Biochemist: How does a binder cover a patch of greasy side chains when acidic and basic groups sit right beside it? That is the problem at this site on the FAD assembly factor SdhE from a Rhodospirillaceae bacterium.

The target sequence is: MDDRRKRILYRANHRGMTETDRLLGGFADAHLDAMTGPELDEFELLLDQGDNELLSWILADAPDNPDFAGNLVLKRIIAFKNNL

The starting design, a 76-residue minibinder, is: STQMEKNVRSQTKLAQTLKSPPAMLPKLKLLEVKLDFQDLRKQGKEPSPALIKALKDSKKEMKKVKAEEAAAAANQ

Backbone model:
């Protein structure tokens, strides 16, 4: 795993909320190695968001911020959560 | 104890999440229960009867929440 992916995995597992750590860490464990450059870009944008905002979007099955309406990694995380 | 500390952290996150759309508490609870099931599957362990019941109860509550949300959306 390259340094960029290692950093993303670290950030996904160290959000500070148990639910987001477990969910994003689990998603990254399953999918991070196969992600393309553009997908890594989208994941990093999500990881820049606060835990409360990100958890709220995931629980609502949609972002409330239009800047993230087209984020495909967010859609995949929501699908991952719904298929647990 | 450790379980009490996890419950306190979950309640704190739920309070923060309550600024979000109504009925976020049942959604968060279902996620927590499903994550517990996933962790047990990864360890090759069986869920306790209490966890099985928690999943059934959380899914039942989630069906009620989704029905209420659908009814509210239809009236907008």
């Amino acid at each position: 795993m390259d340094d960029r992916r290692k950093r993303i995995l670290y950030r996904a597992n160290h959000r500070g909320m148990t639910e987001t750590d477990r969910l994003l860490g689990g998603f990254a464990d399953a999918h991070l190695d196969a992600m393309t450059g553009p997908e890594l870009d989208e994941f990093e944008l999500l990881l820049d968001q606060g835990d409360n905002e990100l958890l709220s979007w995931i629980l609502a099955d949609a972002p409330d911020n239009p800047d993230f309406a087209g984020n495909l990694v967010l859609k995949r995380i929501i699908a991952f959560k719904n298929n647990l | 104890s450790t379980q009490m500390e996890k419950n306190v952290r979950s309640q704190t996150k739920l309070a923060q999440t309550l600024k979000s759309p109504p009925a976020m508490l049942p959604k968060l609870k279902l996620l927590e229960v499903k994550l517990d099931f996933q962790d047990l599957r990864k360890q090759g362990k069986e869920p306790s009867p209490a966890l099985i019941k928690a999943l059934k109860d959380s899914k039942k509550e989630m069906k009620k929440v989704k029905a209420e949300e659908a009814a509210a959306a239809a009236n907008q």

Structural biologist: Burying nonpolar surface is generally favorable, while a charge stripped of water needs a partner. Every structure and binding outcome here is a computational prediction, not an assay result. Each round modifies the current lead, meaning the best design so far.

Biochemist: What does the substitution L35G do to the starting binder?

Structural biologist: Predicted affinity falls. Leu35, on the binder's second helix, rests against the target's Arg22 and Leu84, and its backbone hydrogen-bonds to Arg22. Glycine only grazes that arginine. It probably gives up buried surface and may also loosen the helix.

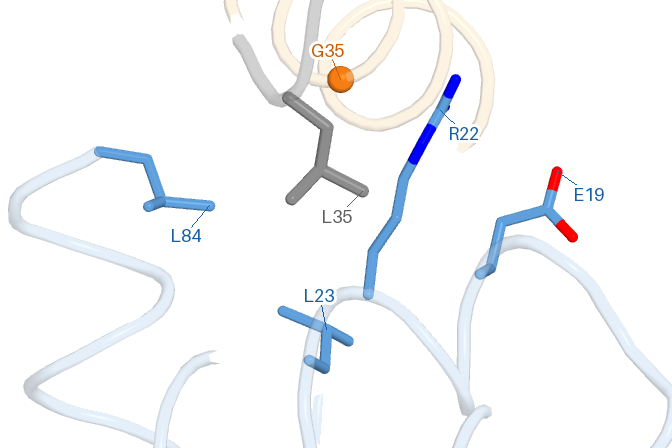
L35G is shown near target Glu19, Arg22, Leu23 and Leu84, with the old side chain gray, the new one orange and target residues blue. Throughout, dashed lines are the polar contacts of just the one model drawn; some don't hold up in repeat predictions, and the text doesn't count them.

Biochemist: And E32D, a turn earlier on that helix?

Structural biologist: It is predicted to be harmless, with no gain. The binder's Glu32 sits near the target's Glu19, acid beside acid. The shorter aspartate touches Glu19 but preserves the charge mismatch, and it isn't kept.

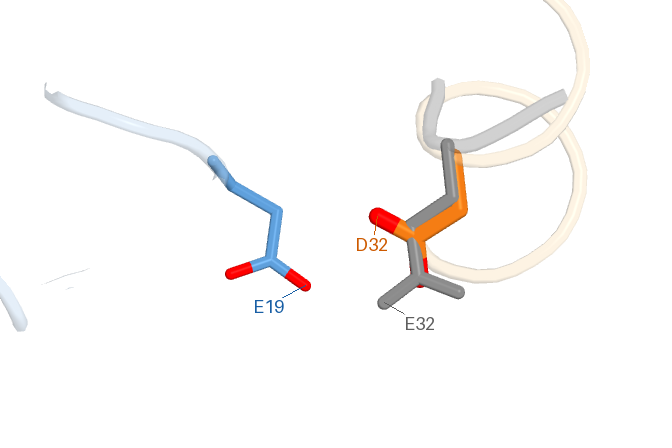
E32D is shown with target Glu19.

Biochemist: What about D36W?

Structural biologist: The predicted effect is negative. Asp36, also on the second helix, forms a salt bridge with the target's Arg22, which tryptophan merely brushes. The binder's Leu35 loses its backbone hydrogen bond to Arg22 too. Bulk seems a poor replacement for a matched charge.

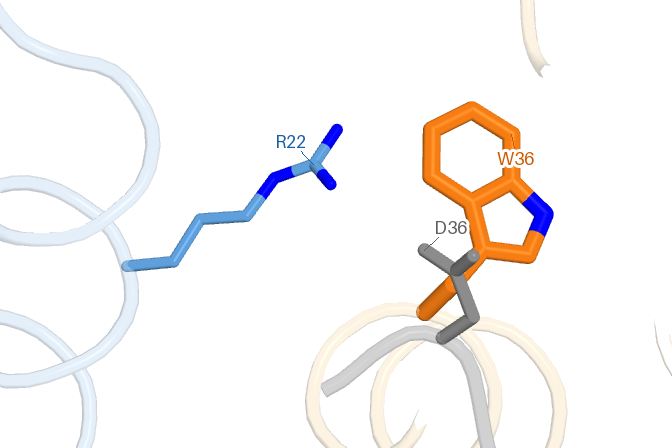
D36W is shown with target Arg22.

Biochemist: How does S20N fare, on the first helix?

Structural biologist: Predicted affinity is essentially unchanged. Neither serine nor asparagine holds a steady contact with the target. The binder's Thr17 now touches the target's Asn52, but the starting design remains the current lead.

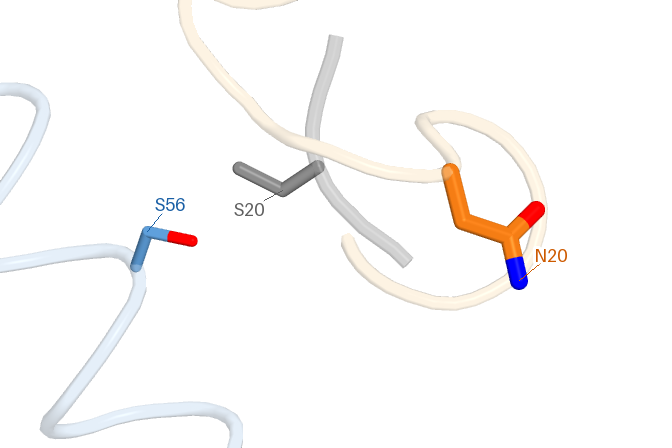
S20N is shown with target Ser56.

Biochemist: What happens with L35K and D36T together?

Structural biologist: Predicted affinity falls sharply. The binder can't be placed reliably, so its new contacts are unknown. Both original residues engage the target's Arg22. Adding a positive charge there while removing an acid plausibly causes repulsion, though the two effects can't be separated.

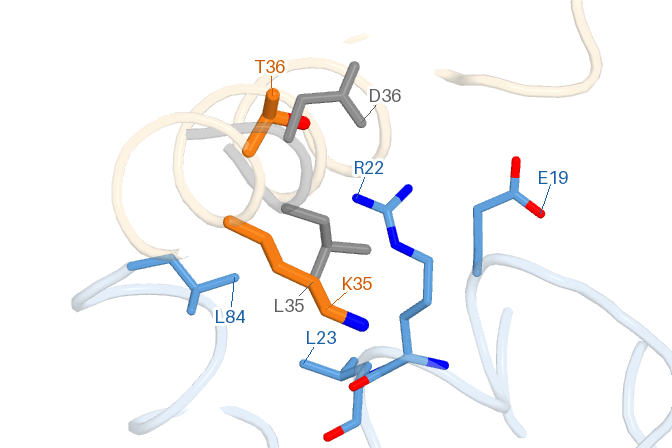
L35K and D36T are laid onto the earlier design's pose, beside target Glu19, Arg22, Leu23 and Leu84.

Biochemist: And L31A by itself?

Structural biologist: It is predicted to be very harmful. Leu31, on the second helix, nestles against the target's Leu23 and Leu59, and with alanine no convincing binding arrangement emerges. Since nothing else changes, I infer that this leucine is a hydrophobic anchor whose space a methyl group can't fill.

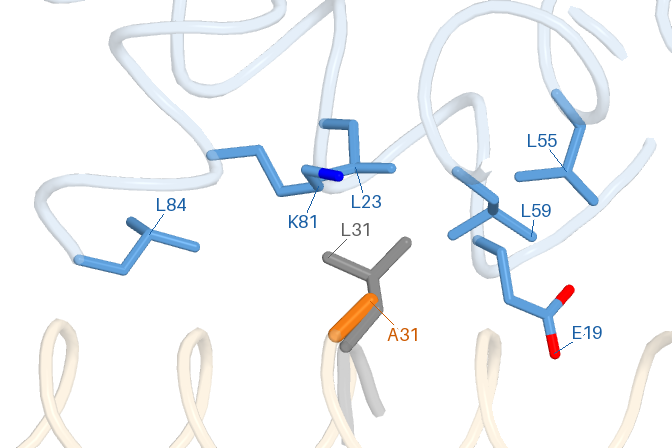
L31A is shown among target Glu19, Leu23, Leu55, Leu59, Lys81 and Leu84.

Biochemist: What comes of pairing Q16L with E32Y?

Structural biologist: The predicted effect is neutral. Binder position 16 has no stable target contact either way. Tyr32 replaces the acid and hydrogen-bonds to the target's Glu19, while the binder's Leu14 gains contact with Glu19 and its Leu28 loses it. These shifts may offset one another, and neither substitution is kept.

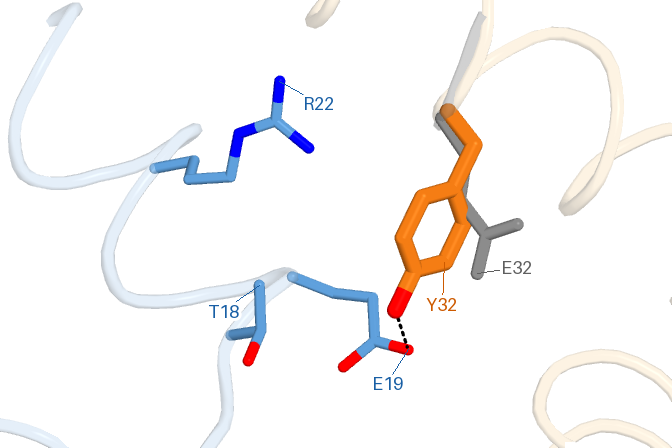
E32Y is shown with target Thr18, Glu19 and Arg22.

Biochemist: How about D36E with K42Q?

Structural biologist: That pair is predicted to be harmful. Glu36 still bridges to the target's Arg22, but the binder's Leu35 loses its backbone bond there, and its Leu31 slips off target Leu23. Gln42 gives up lysine's faint contact with target Gly26. The longer acid may disturb the fit, although either substitution could be responsible.

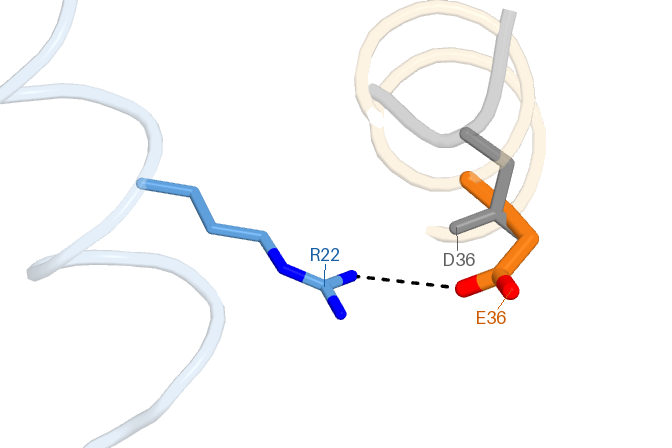
D36E is shown with target Arg22.

Biochemist: The next round combines R9K, E32F and Q38E. What happens?

Structural biologist: Predicted affinity falls. Binder position 9 has no lasting contact before or after. Phe32 lies against the target's Glu19 without offering a polar partner, and Glu38 loses glutamine's light touch on target Phe80 and Leu84. An acid may suit that nonpolar patch poorly, but the cause isn't isolated.

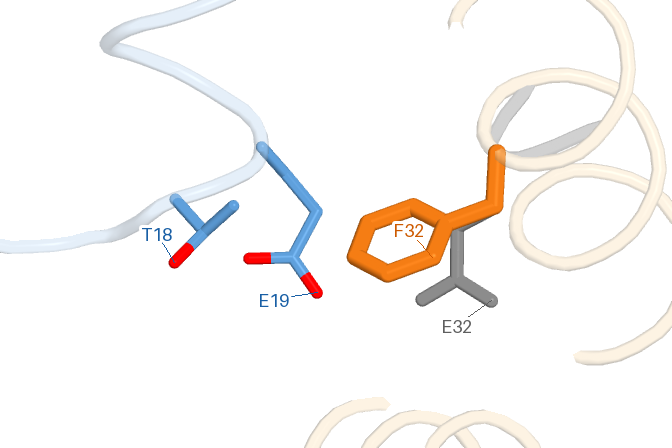
E32F is shown with target Thr18 and Glu19.

Biochemist: And E32R?

Structural biologist: Predicted affinity rises. Arg32 forms a salt bridge with the target's Glu19, where glutamate presents a like charge, and the binder's Leu35 gains contact with target Leu23. Turning repulsion into attraction is the likely explanation. This variant becomes the current lead.

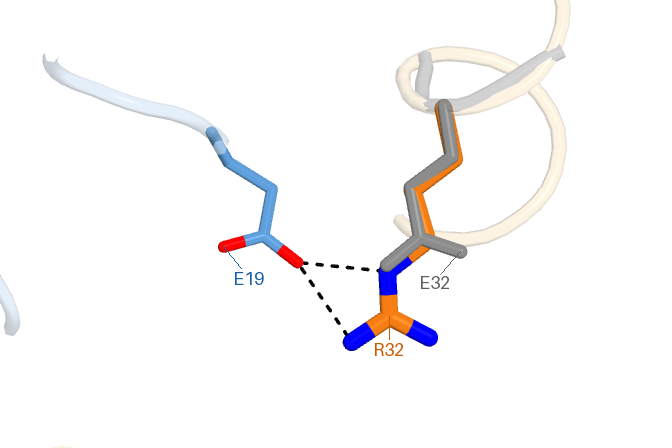
E32R is shown with target Glu19.

Biochemist: What does K63E do on that background?

Structural biologist: Its predicted effect is negative. Position 63 lies on the binder's third helix, and neither lysine nor glutamate steadily engages the target. The contacts don't explain this result.

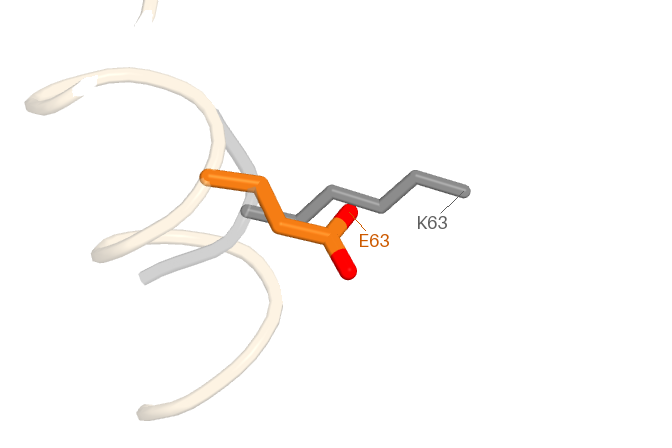
K63E is shown with no target residue close enough to draw.

Biochemist: What about S10R, K34Q and K42I?

Structural biologist: Together they are predicted to be harmful. In the current lead, Lys34 hydrogen-bonds to the backbone of target Asn82, and Lys42 pairs with target Asp29. Both interactions vanish, although Gln34 still touches target Leu84. Arg10 also lacks serine's glancing contacts with target Met17, Asp51 and Asn52. Any of these losses could contribute.

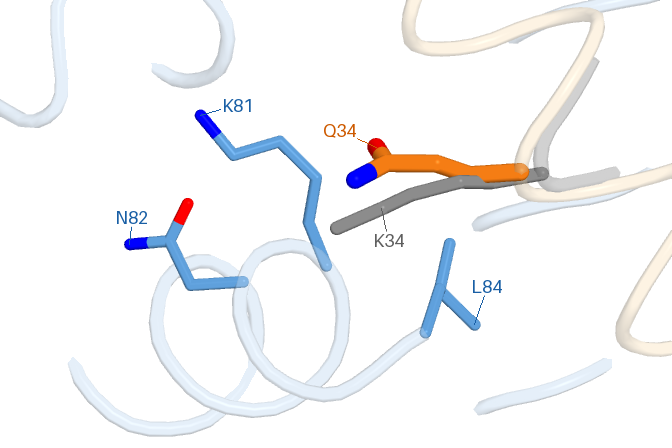
K34Q is shown with target Lys81, Asn82 and Leu84.

Biochemist: And L31M, R32E and L35Y?

Structural biologist: Predicted affinity falls steeply, and no dependable model of the complex results. Both original leucines contact the target's Leu23, and their replacements differ in shape, while Glu32 restores the acid near target Glu19. Packing and charge pairing probably suffer together.

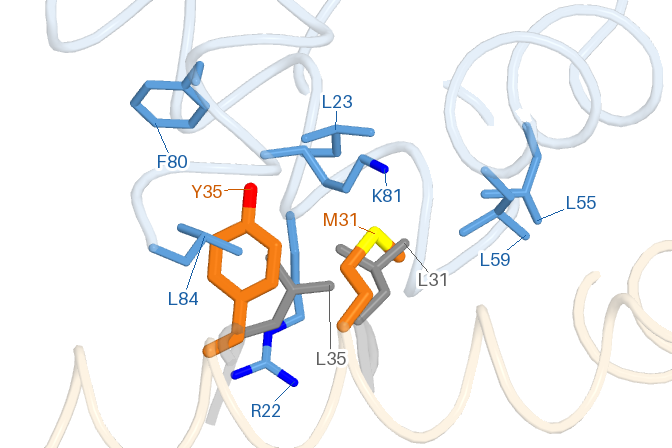
L35Y and L31M are shown with target residues including Arg22, Leu23, Leu59 and Leu84.

Biochemist: How do K6R, R32W and L35R fare?

Structural biologist: The predicted effect is strongly negative, and the binder's placement is again uncertain. Its Lys6 has no steady contact to lose. Tryptophan, however, can't reproduce the salt bridge to target Glu19, and Arg35 would put positive charge beside target Arg22. Those are plausible causes, and the current lead stands.

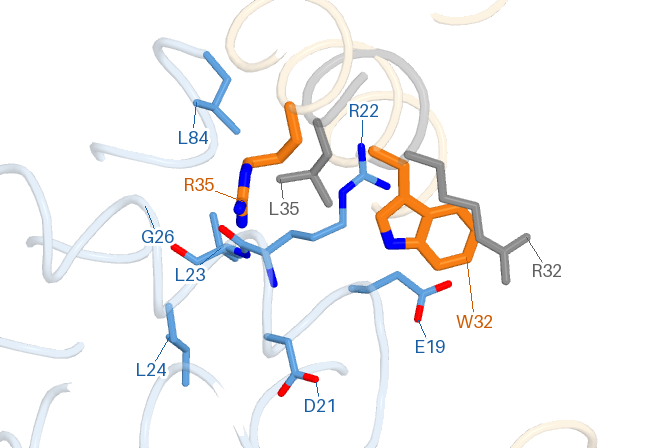
L35R and R32W are laid onto the earlier design's pose, near target residues including Glu19, Arg22, Leu23 and Leu84.

Biochemist: What about P21K with K34A?

Structural biologist: The pair is predicted to be helpful. In the binder's loop, Pro21 has no steady partner, whereas lysine lightly brushes target Ser56 and Asp64. Ala34 loses the hydrogen bond to target Asn82 but stays against Leu84. The binder's first helix also gains contacts: Lys6 meets target Gly16, and Asn7 hydrogen-bonds to the target backbone at Gly16 and Thr18. That may explain the gain, though neither substitution can claim it alone. Both enter the current lead.

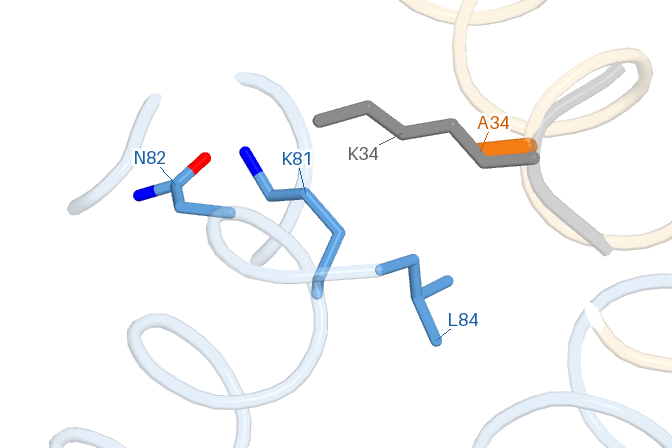
K34A is shown with target Lys81, Asn82 and Leu84.

Biochemist: What follows from Q38R, K56E and K59A?

Structural biologist: Predicted affinity falls. The binder's Gln38 touches target Leu84, and arginine extends that to Gly26 and Phe80, while binder Leu35 loses contact with target Leu23. Binder positions 56 and 59, on the third helix, have no steady target contacts. Removing their positive charges might matter, but the contacts leave the cause unresolved, and nothing is kept.

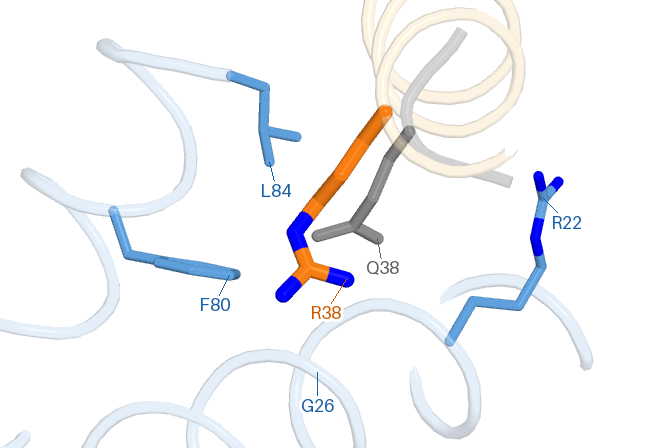
Q38R is shown with target Arg22, Gly26, Phe80 and Leu84.

Biochemist: And T2S, S10K and Q38R?

Structural biologist: Predicted affinity rises. Where the binder's Ser10 touches only target Met17, Lys10 also lies against Gly16, forms a salt bridge with Asp51 and hydrogen-bonds to the backbone of Arg15. Arg38 again spreads across target Gly26, Phe80 and Leu84, and binder position 2 stays out of the interface. Since Q38R appears in both a losing and a winning combination, Lys10 is an attractive explanation, but it isn't isolated. All three join the current lead.

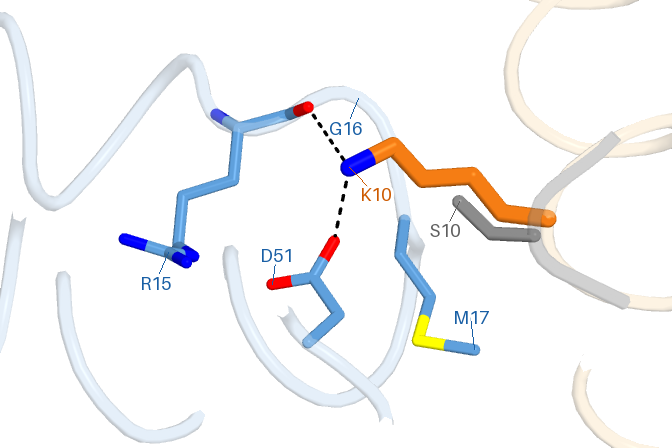
S10K is shown with target Arg15, Gly16, Met17 and Asp51.

Biochemist: What do R9K, Q11V and L25A do?

Structural biologist: They are predicted to be very harmful. The binder's Gln11 hydrogen-bonds to target Glu19, which valine's side chain can't do. Binder Lys6 and Asn7 lose their hold around target Gly16 and Thr18, while binder Lys13 gains contacts with target Asn52 and Glu53, suggesting that the first helix shifts. Positions 9 and 25 have no steady target contact either way, but could act through the binder's fold.

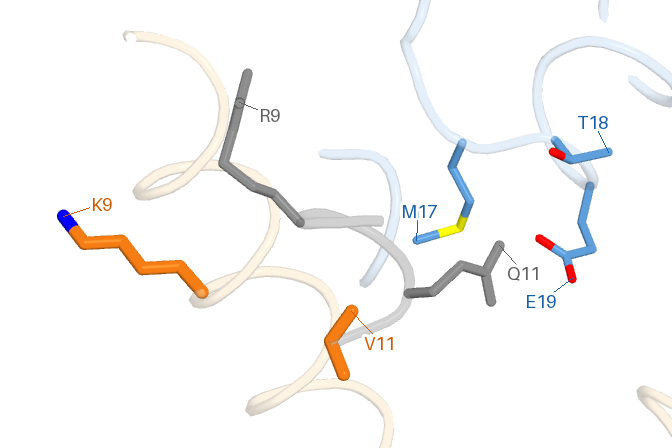
Q11V and R9K are shown with target Met17, Thr18 and Glu19.

Biochemist: Which design comes out best overall?

Structural biologist: The one carrying T2S, S10K, P21K, E32R, K34A and Q38R. Its predicted binding is far better than the starting design's, and its interface is modelled with confidence.

Its sequence is: SSQMEKNVRKQTKLAQTLKSKPAMLPKLKLLRVALDFRDLRKQGKEPSPALIKALKDSKKEMKKVKAEEAAAAANQ

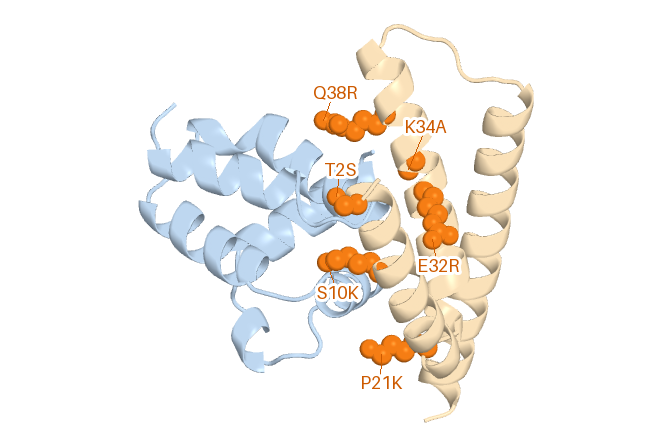
The whole final complex is shown with the target pale blue, the binder pale orange and side chains that differ from the start as orange spheres.

Biochemist: So what does this target want from a binder?

Structural biologist: The predictions favor a hydrophobic center bordered by matched charges. On the binder's second helix, that means leucine at 31 against target Leu23 and Leu59, and leucine at 35 against target Arg22 and Leu84. Binder Asp36 and Asp39 pair with Arg22, and arginine at 32 pairs with target Glu19.

The favored design also uses its first helix, with Asn7 bonding to the target backbone, Lys10 reaching target Asp51 and Gln11 bonding to target Glu19. Elsewhere, its Lys21 pairs with target Asp64, and its Ala34 and Arg38 cover target Leu84. Support for these is less direct, coming from contacts and combined substitutions.

The predictions argue against shrinking either central leucine, trading Asp36 for a bulky aromatic, or leaving an acid at 32. Combinations that put a positive or aromatic residue at 35 fare badly, and variants that turn third-helix lysines into glutamates also lose ground, even though those positions make no steady contact with the target.